The binder covered a largely helical surface of the Gins51 C-terminal domain-containing protein, formed by a helix near the start of the chain, a second helical stretch further along, and the loop leading into that stretch. Aromatic and aliphatic side chains lay there among charged and polar ones. The binder was a minibinder of 77 residues.

Target sequence: MYNELLDKWKNELKNKELEVLPGDFVQKIANYLKEIAKEQKMLDKKTVKASLLKIEEHNVKRMLDDMTRIRYKKLIKTAVRGVEKAQGLMSFEEKVYSNLRAASETYQTFIKEIFYGRGEKAESESKFAILRILKDVPQIVGSDMKVYGPFKAEDIAVMPFGNAKILVKQDLASEIEIG

Starting binder sequence: GLTTREKLLAAVEKVARERGIDERPDVKEVIRKLRNGERLTDAELRTAFEVLFTYGSPDDDFEADPVMKQFVEEQNA

Computed backbone of the complex, before any changes:
């Protein structure tokens, strides 16, 4: 497991695009750290073997911290480019990416309104929309910096208009008109 | 390729030189014993740990970890 993590870490540093990770990568690392912790409890702390195992655990955690920090920056760049589906994401990163996409779309919507001379109208249209959710939607951060969701199919949701437009554009929700 | 001992020697020498600790008597002794095929005592192994994992850069640490582990395993075999 250590060498697999090391190879992925090296490639993440080297490559500009996200490194493709196996879907079970997070679980494999979590299990590996559990096994290290279990072995540490069985060892005399004064031994060289115990010291090596402590260094190994520390290095695994440092590589993960560094790799995930770099990947987060790449996720942001990818979301800003408007890429609909990022490849090679860890399972928790899919939810994070969805939120980043929503935030990026909201920001661009406001910028477009400014270009059309509708600054106050964009602010006025930041009022809430009512949606019927069509497909499961993970927790998102709204343009008002508040948390919305998670939502299940057929839920009725209320959220800022900018966020609602994104979900409708992605076929995840349908707007309910009130008049 | 290189043996585990040769890899460990190269890693220890590189970091010791880069960090300016290659003149420490304990570091010199570790390098001398590695070069000559001698066993390292536990104290000398801990000196090697210090060079690699206290003075080493993150890149050097991550690469050196499996080499150090393998060396200790081979020495105890």
């Amino acid at each position: 497991m250590y060498n697999e993590l090391l190879d992925k870490w090296k490639n993440e540093l080297k490559n500009k695009e996200l490194e493709v990770l196996p879907g079970d990568f997070v679980q494999k690392i979590a299990n590996y750290l559990k096994e290290i912790a279990k072995e540490q409890k069985m060892l005399d702390k004064k031994t060289v073997k115990a010291s090596l195992l402590k260094i190994e655990e520390h290095n695994v955690k440092r590589m993960l911290d560094d790799m995930t920090r770099i990947r987060y920056k790449k996720l942001i760049k990818t979301a800003v480019r408007g890429v609909e589906k990022a490849q090679g994401l860890m399972s928790f990163e899919e939810k994070v990416y969805s939120n980043l996409r929503a935030a990026s779309e909201t920001y661009q919507t406001f910028i477009k309104e400014i270009f059309y001379g509708r600054g106050e109208k964009a602010e006025s249209e930041s009022k809430f929309a009512i949606l019927r959710i069509l497909k499961d939607v993970p927790q998102i951060v709204g343009s008002d910096m508040k948390v919305y969701g998670p939502f299940k199919a057929e839920d009725i949701a209320v959220m800022p208009f900018g966020n609602a437009k994104i979900l409708v554009k992605q076929d995840l929700a349908s707007e309910i008109e009130i008049g | 390729g290189l043996t585990t001992r040769e890899k460990l020697l190269a890693a220890v020498e590189k970091v010791a030189r880069e960090r300016g600790i290659d003149e420490r008597p304990d570091v010199k002794e570790v390098i001398r014993k590695l070069r000559n095929g001698e066993r390292l005592t536990d104290a000398e192994l801990r000196t090697a740990f210090e060079v690699l994992f206290t003075y080493g850069s993150p890149d050097d640490d991550f690469e050196a970890d499996p080499v150090m582990k393998q060396f200790v395993e081979e020495q105890n075999a």

In the starting design, binder helix 3 lay against target residues from K46 to I55, while helix 4 reached target Y2, W9 and K10 and the stretch from V48 to M63. Each mutant was made from, and compared with, the best design up to that point, called the template. No assay was involved: every structure and every outcome came from a computational prediction.

The substitution R46D, in binder helix 3, lowered predicted affinity. The arginine had formed hydrogen bonds with target S51 and with the backbone of target K46 in the loop, whereas the mutant could not be placed reliably on the target. Aspartate is much shorter and cannot donate hydrogen bonds from its charged side chain, which probably accounted for the loss.

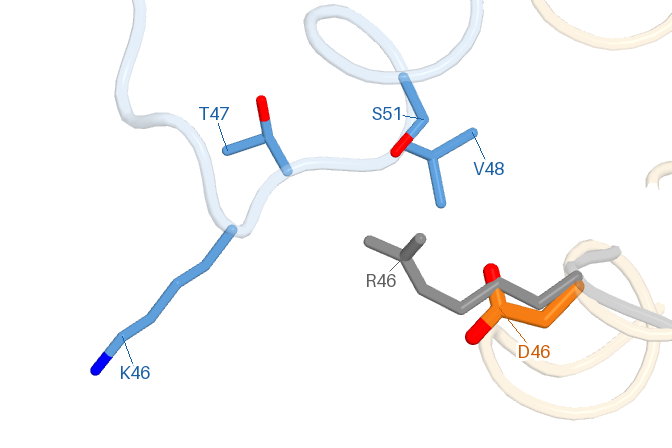
R46D is shown laid onto the template's pose beside target K46, T47, V48 and S51, with the old side chain in gray, the new one in orange and target residues in blue. Throughout, dashed lines are the polar contacts of just the one model drawn; the text counts only contacts that most of the models share.

With F62N, in helix 4, the design was less likely to bind, by the model. The phenylalanine had rested against target W9, N59, R62 and M63, while its backbone formed a hydrogen bond with target Y2, so this residue linked both helical parts of the site. No dependable binding mode emerged with asparagine, suggesting that a small polar amide could not fill the space occupied by the ring.

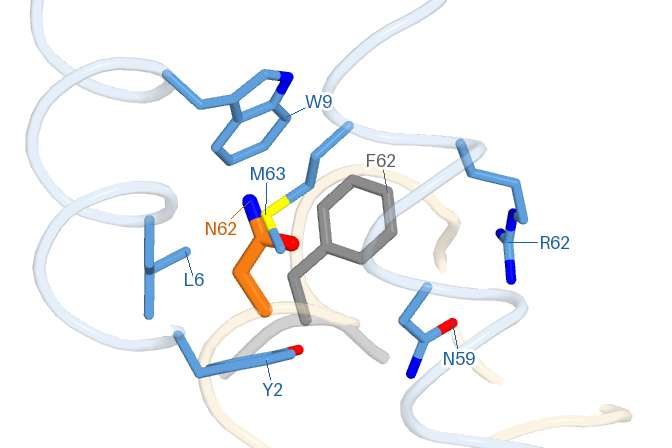
F62N is overlaid on the template's pose, with target Y2, L6, W9, N59, R62 and M63.

Predicted affinity also decreased for F62E, and the arrangement of the complex was again uncertain. Glutamate is longer than asparagine and might in principle have paired with target R62. However, it would have brought a charge close to target W9 and M63, nonpolar side chains that were presumably better matched by phenylalanine.

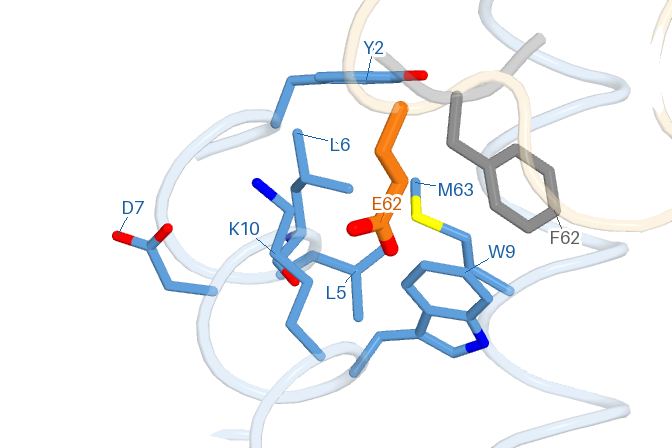
F62E is superimposed on the template's pose, with target Y2, L5, L6, D7, W9, K10 and M63.

At the adjacent binder position, E63W gave a lower predicted affinity. The glutamate had lain alongside target K10 and formed a salt bridge with it, while the tryptophan mutant had no well-defined position on the target. A bulky neutral ring apparently could not stand in for the charge pair.

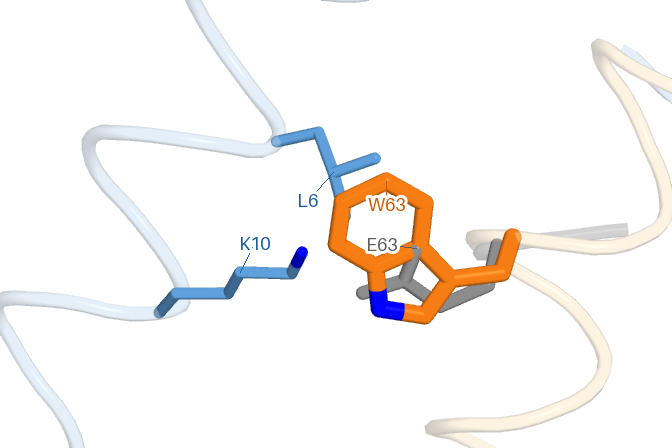
E63W is laid onto the template's pose, next to target L6 and K10.

P66I, further along helix 4, left predicted affinity about the same. Isoleucine touched target Y2, as proline had. Elsewhere, binder R46 gained contact with target V48 and binder F62 with target L6, while binder E63 lost its packing against target K10. Either nonpolar side chain seemed adequate here, and proline was retained.

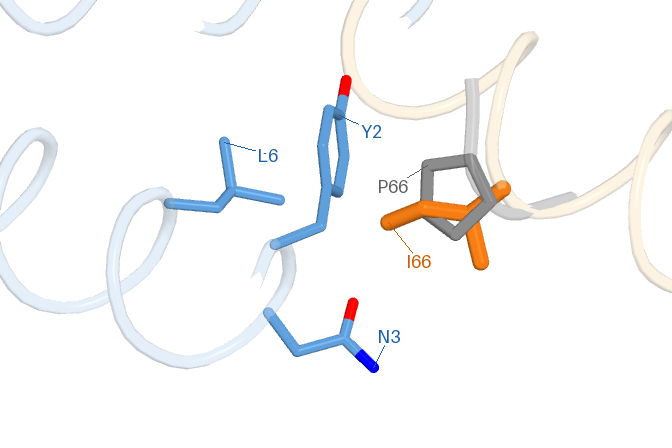
P66I is shown with target Y2, N3 and L6.

The R46E mutant was less likely to bind, according to the model. No trustworthy complex was obtained once the arginine, with its hydrogen bonds to target K46 and S51, was replaced. Glutamate reaches further than aspartate but has the same negative charge and lack of donors, so extra length alone appeared insufficient. The starting design remained the template.

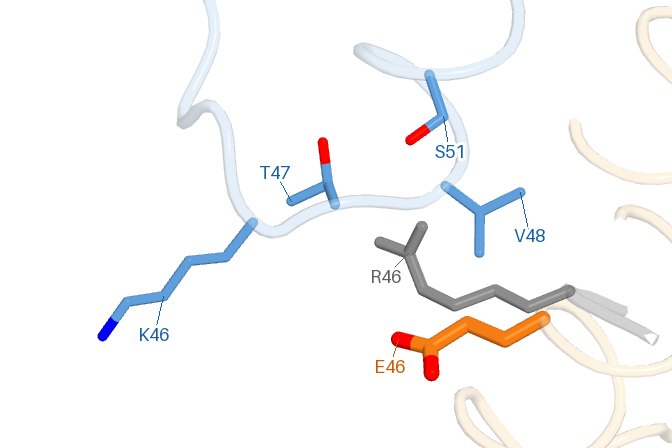
R46E is shown near target K46, T47, V48 and S51.

D65F, in helix 4, greatly increased predicted affinity. The aspartate had contacted target Y2 and E56 and formed a hydrogen bond with target N59. Phenylalanine gave up that bond but kept the other contacts and extended to target L52 and I55. The gain plausibly came from covering these nonpolar side chains with a broad ring, perhaps helped by removing a negative charge beside target E56. It occurred even though binder M68 lost contact with target L52 and binder K69 lost its salt bridge to target E56. This mutant became the template.

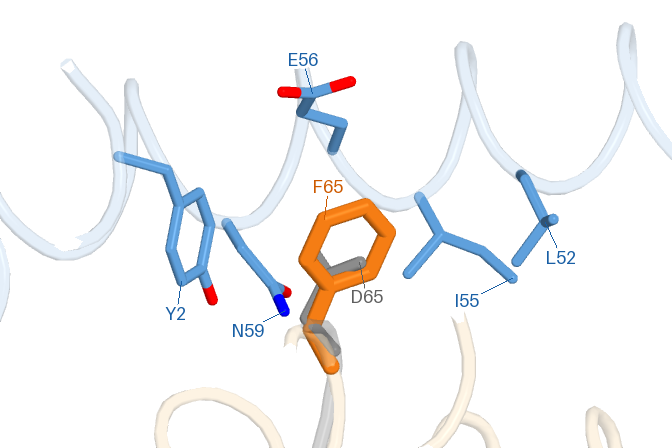
D65F is shown among target Y2, L52, I55, E56 and N59.

On this template, F65I made predicted affinity far lower. Isoleucine still met target Y2, I55 and E56, and also touched N59, but it did not reach target L52. Binder F53 and M68 contacted that leucine instead. Meanwhile, binder D61 lost its bonds to target N59 and R62, and binder D42 lost contact with target V48. Hydrophobicity alone therefore seemed inadequate at position 65, where the reach and flat shape of the ring probably mattered.

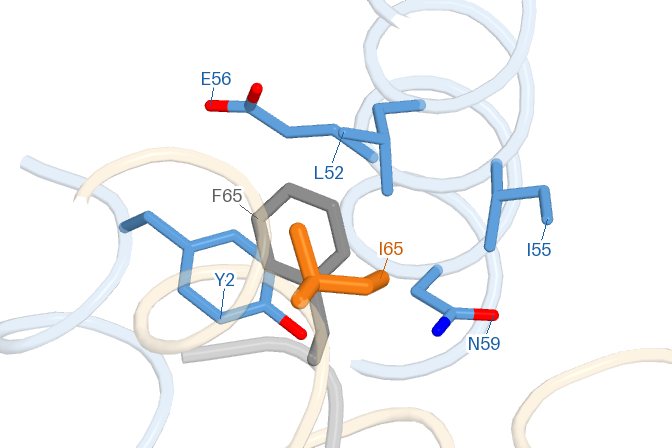
F65I is shown with target Y2, L52, I55, E56 and N59.

The F65S mutant had a lower predicted affinity than the template. Serine only grazed the target residues that phenylalanine had covered, consistent with a side chain too small for the site. Binder D42 and F49 also lost contact with target V48, and the salt bridge between binder D61 and target R62 disappeared. The contacts did not clearly explain why serine cost less than isoleucine. F65 was kept.

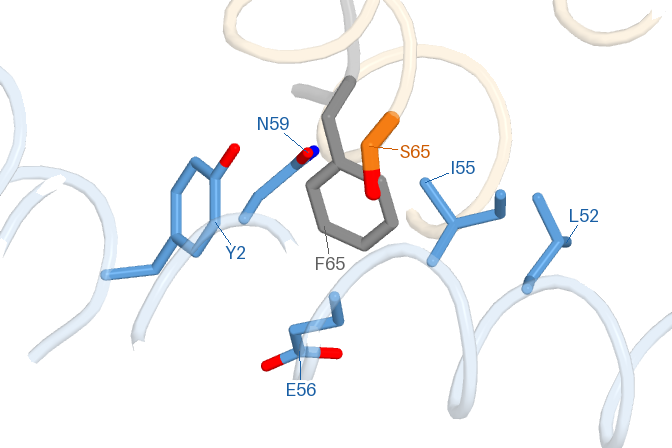
F65S is shown facing target Y2, L52, I55, E56 and N59.

R46D, now made in the presence of F65, left the design far less likely to bind, by the model. In this template the arginine formed hydrogen bonds with target S51 and the backbone of target K46 and T47, whereas aspartate merely brushed target V48. Binder D42, L45 and F49 all lost their packing against that valine, suggesting that the arginine helped hold this part of helix 3 in place. New contacts elsewhere, including a salt bridge from binder D59 to target R62, did not compensate.

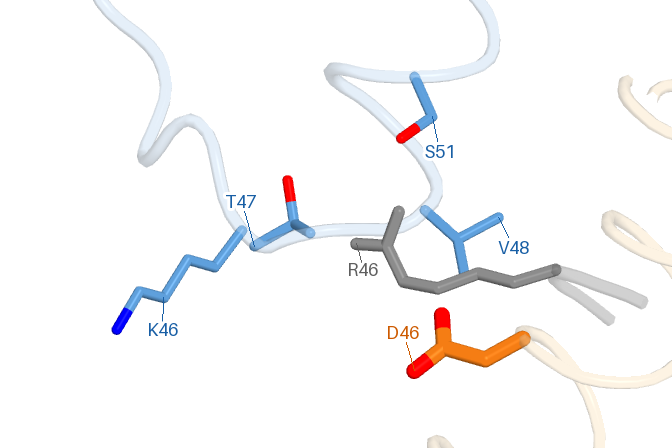
R46D is shown alongside target K46, T47, V48 and S51.

Predicted affinity decreased sharply with F62D. The substitution removed the ring that had sat against target W9, N59, R62 and M63, and the binder could no longer be positioned with any certainty. Together with the asparagine and glutamate mutants, this pointed to a need for nonpolar bulk at position 62, even with F65 nearby.

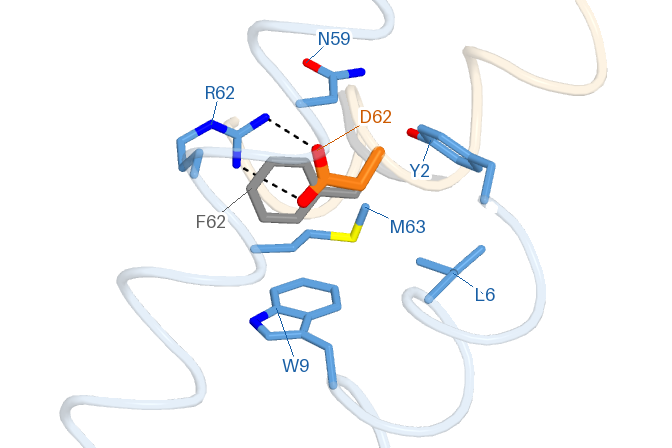
F62D is shown with target Y2, L6, W9, N59, R62 and M63.

D59F, early in helix 4, produced no appreciable change in predicted affinity. The aspartate had only skimmed target W9 in this template, and phenylalanine made fuller contact with it. Binder D61 also exchanged its backbone hydrogen bond to target N59 for a side-chain one. The added aromatic contact brought no evident benefit, and the substitution was not carried forward.

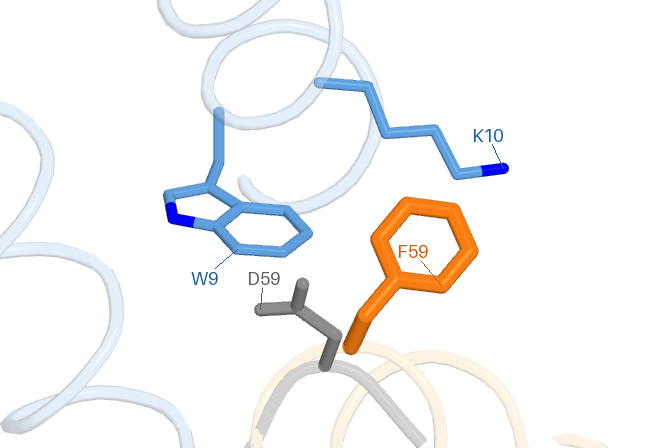
D59F is shown beside target W9 and K10.

With D61S, also in helix 4, predicted affinity was higher. The aspartate had formed a salt bridge with target R62 and a backbone hydrogen bond with target N59. Serine lost the salt bridge, kept the backbone bond and added a side-chain hydrogen bond to the same asparagine. A short, direct bond from the hydroxyl may have been worth more here than a charge pair, which must compete with strong hydration. This mutant, carrying S61 and F65, became the template.

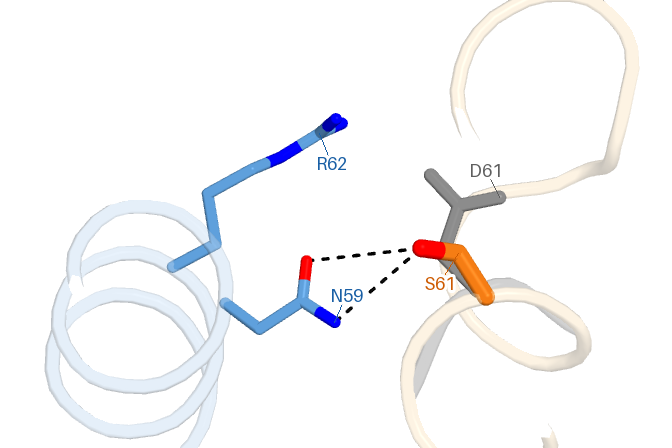
D61S is shown with target N59 and R62.

The D59L mutant was about as likely to bind as this template, by the model. Both aspartate and leucine lay against target W9, and no other contacts changed. Since acidic, aromatic and aliphatic side chains fared alike, binder position 59 appeared to be a tolerant one. Aspartate was retained.

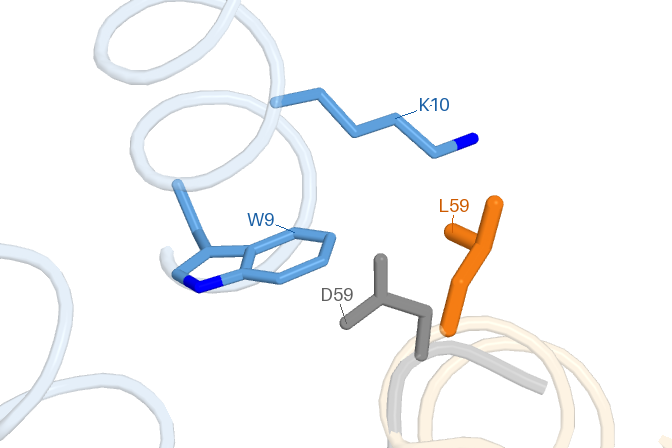
D59L is shown next to target W9 and K10.

F49Y, in helix 3, decreased predicted affinity. The phenylalanine had nestled against target V48, S51, L52 and I55. Tyrosine added a hydrogen bond to the backbone of target S51 but no longer contacted target V48, and binder D42 lost that contact too. Accommodating the hydroxyl may have shifted the ring off the valine, at a cost greater than the new bond repaid. The template was unchanged.

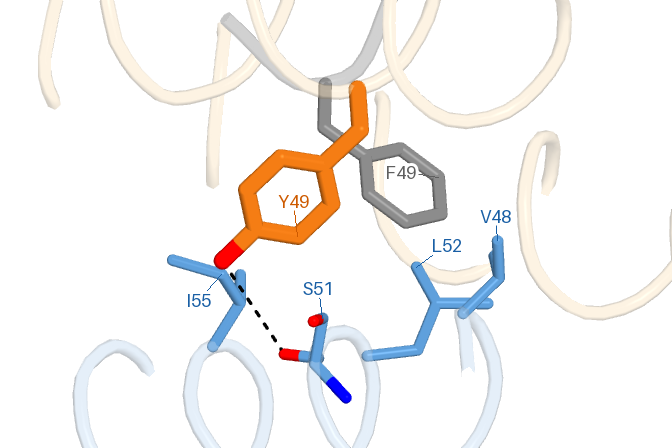
F49Y is shown against target V48, S51, L52 and I55.

The best design overall carried D61S and D65F. Its predicted affinity was far higher than that of the starting design, and its interface was modelled with confidence.

Final binder sequence: GLTTREKLLAAVEKVARERGIDERPDVKEVIRKLRNGERLTDAELRTAFEVLFTYGSPDDSFEAFPVMKQFVEEQNA

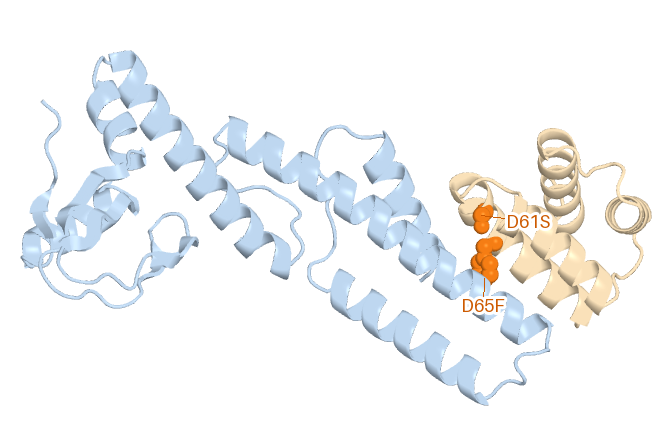
The whole final complex is shown with the target in pale blue, the binder in pale orange and the side chains introduced by D61S and D65F as orange spheres.

Overall, the predictions favored a binder that covered this target's nonpolar side chains with phenylalanine rings: F49 against target V48, L52 and I55, F62 against target W9 and M63, and F65 against target Y2, L52 and I55. Around these rings they favored specific polar partners, namely an arginine at binder position 46 to donate hydrogen bonds to the target's loop backbone, a serine at 61 to bond with target N59, and a glutamate at 63 to pair with target K10. Binder positions 59 and 66 accepted the nonpolar replacements tested without benefiting from them. The predictions disfavored acidic residues at 46, polar or charged replacements at 62, tryptophan at 63, an added ring hydroxyl at 49, and the smaller side chains tested at 65, whether polar or aliphatic.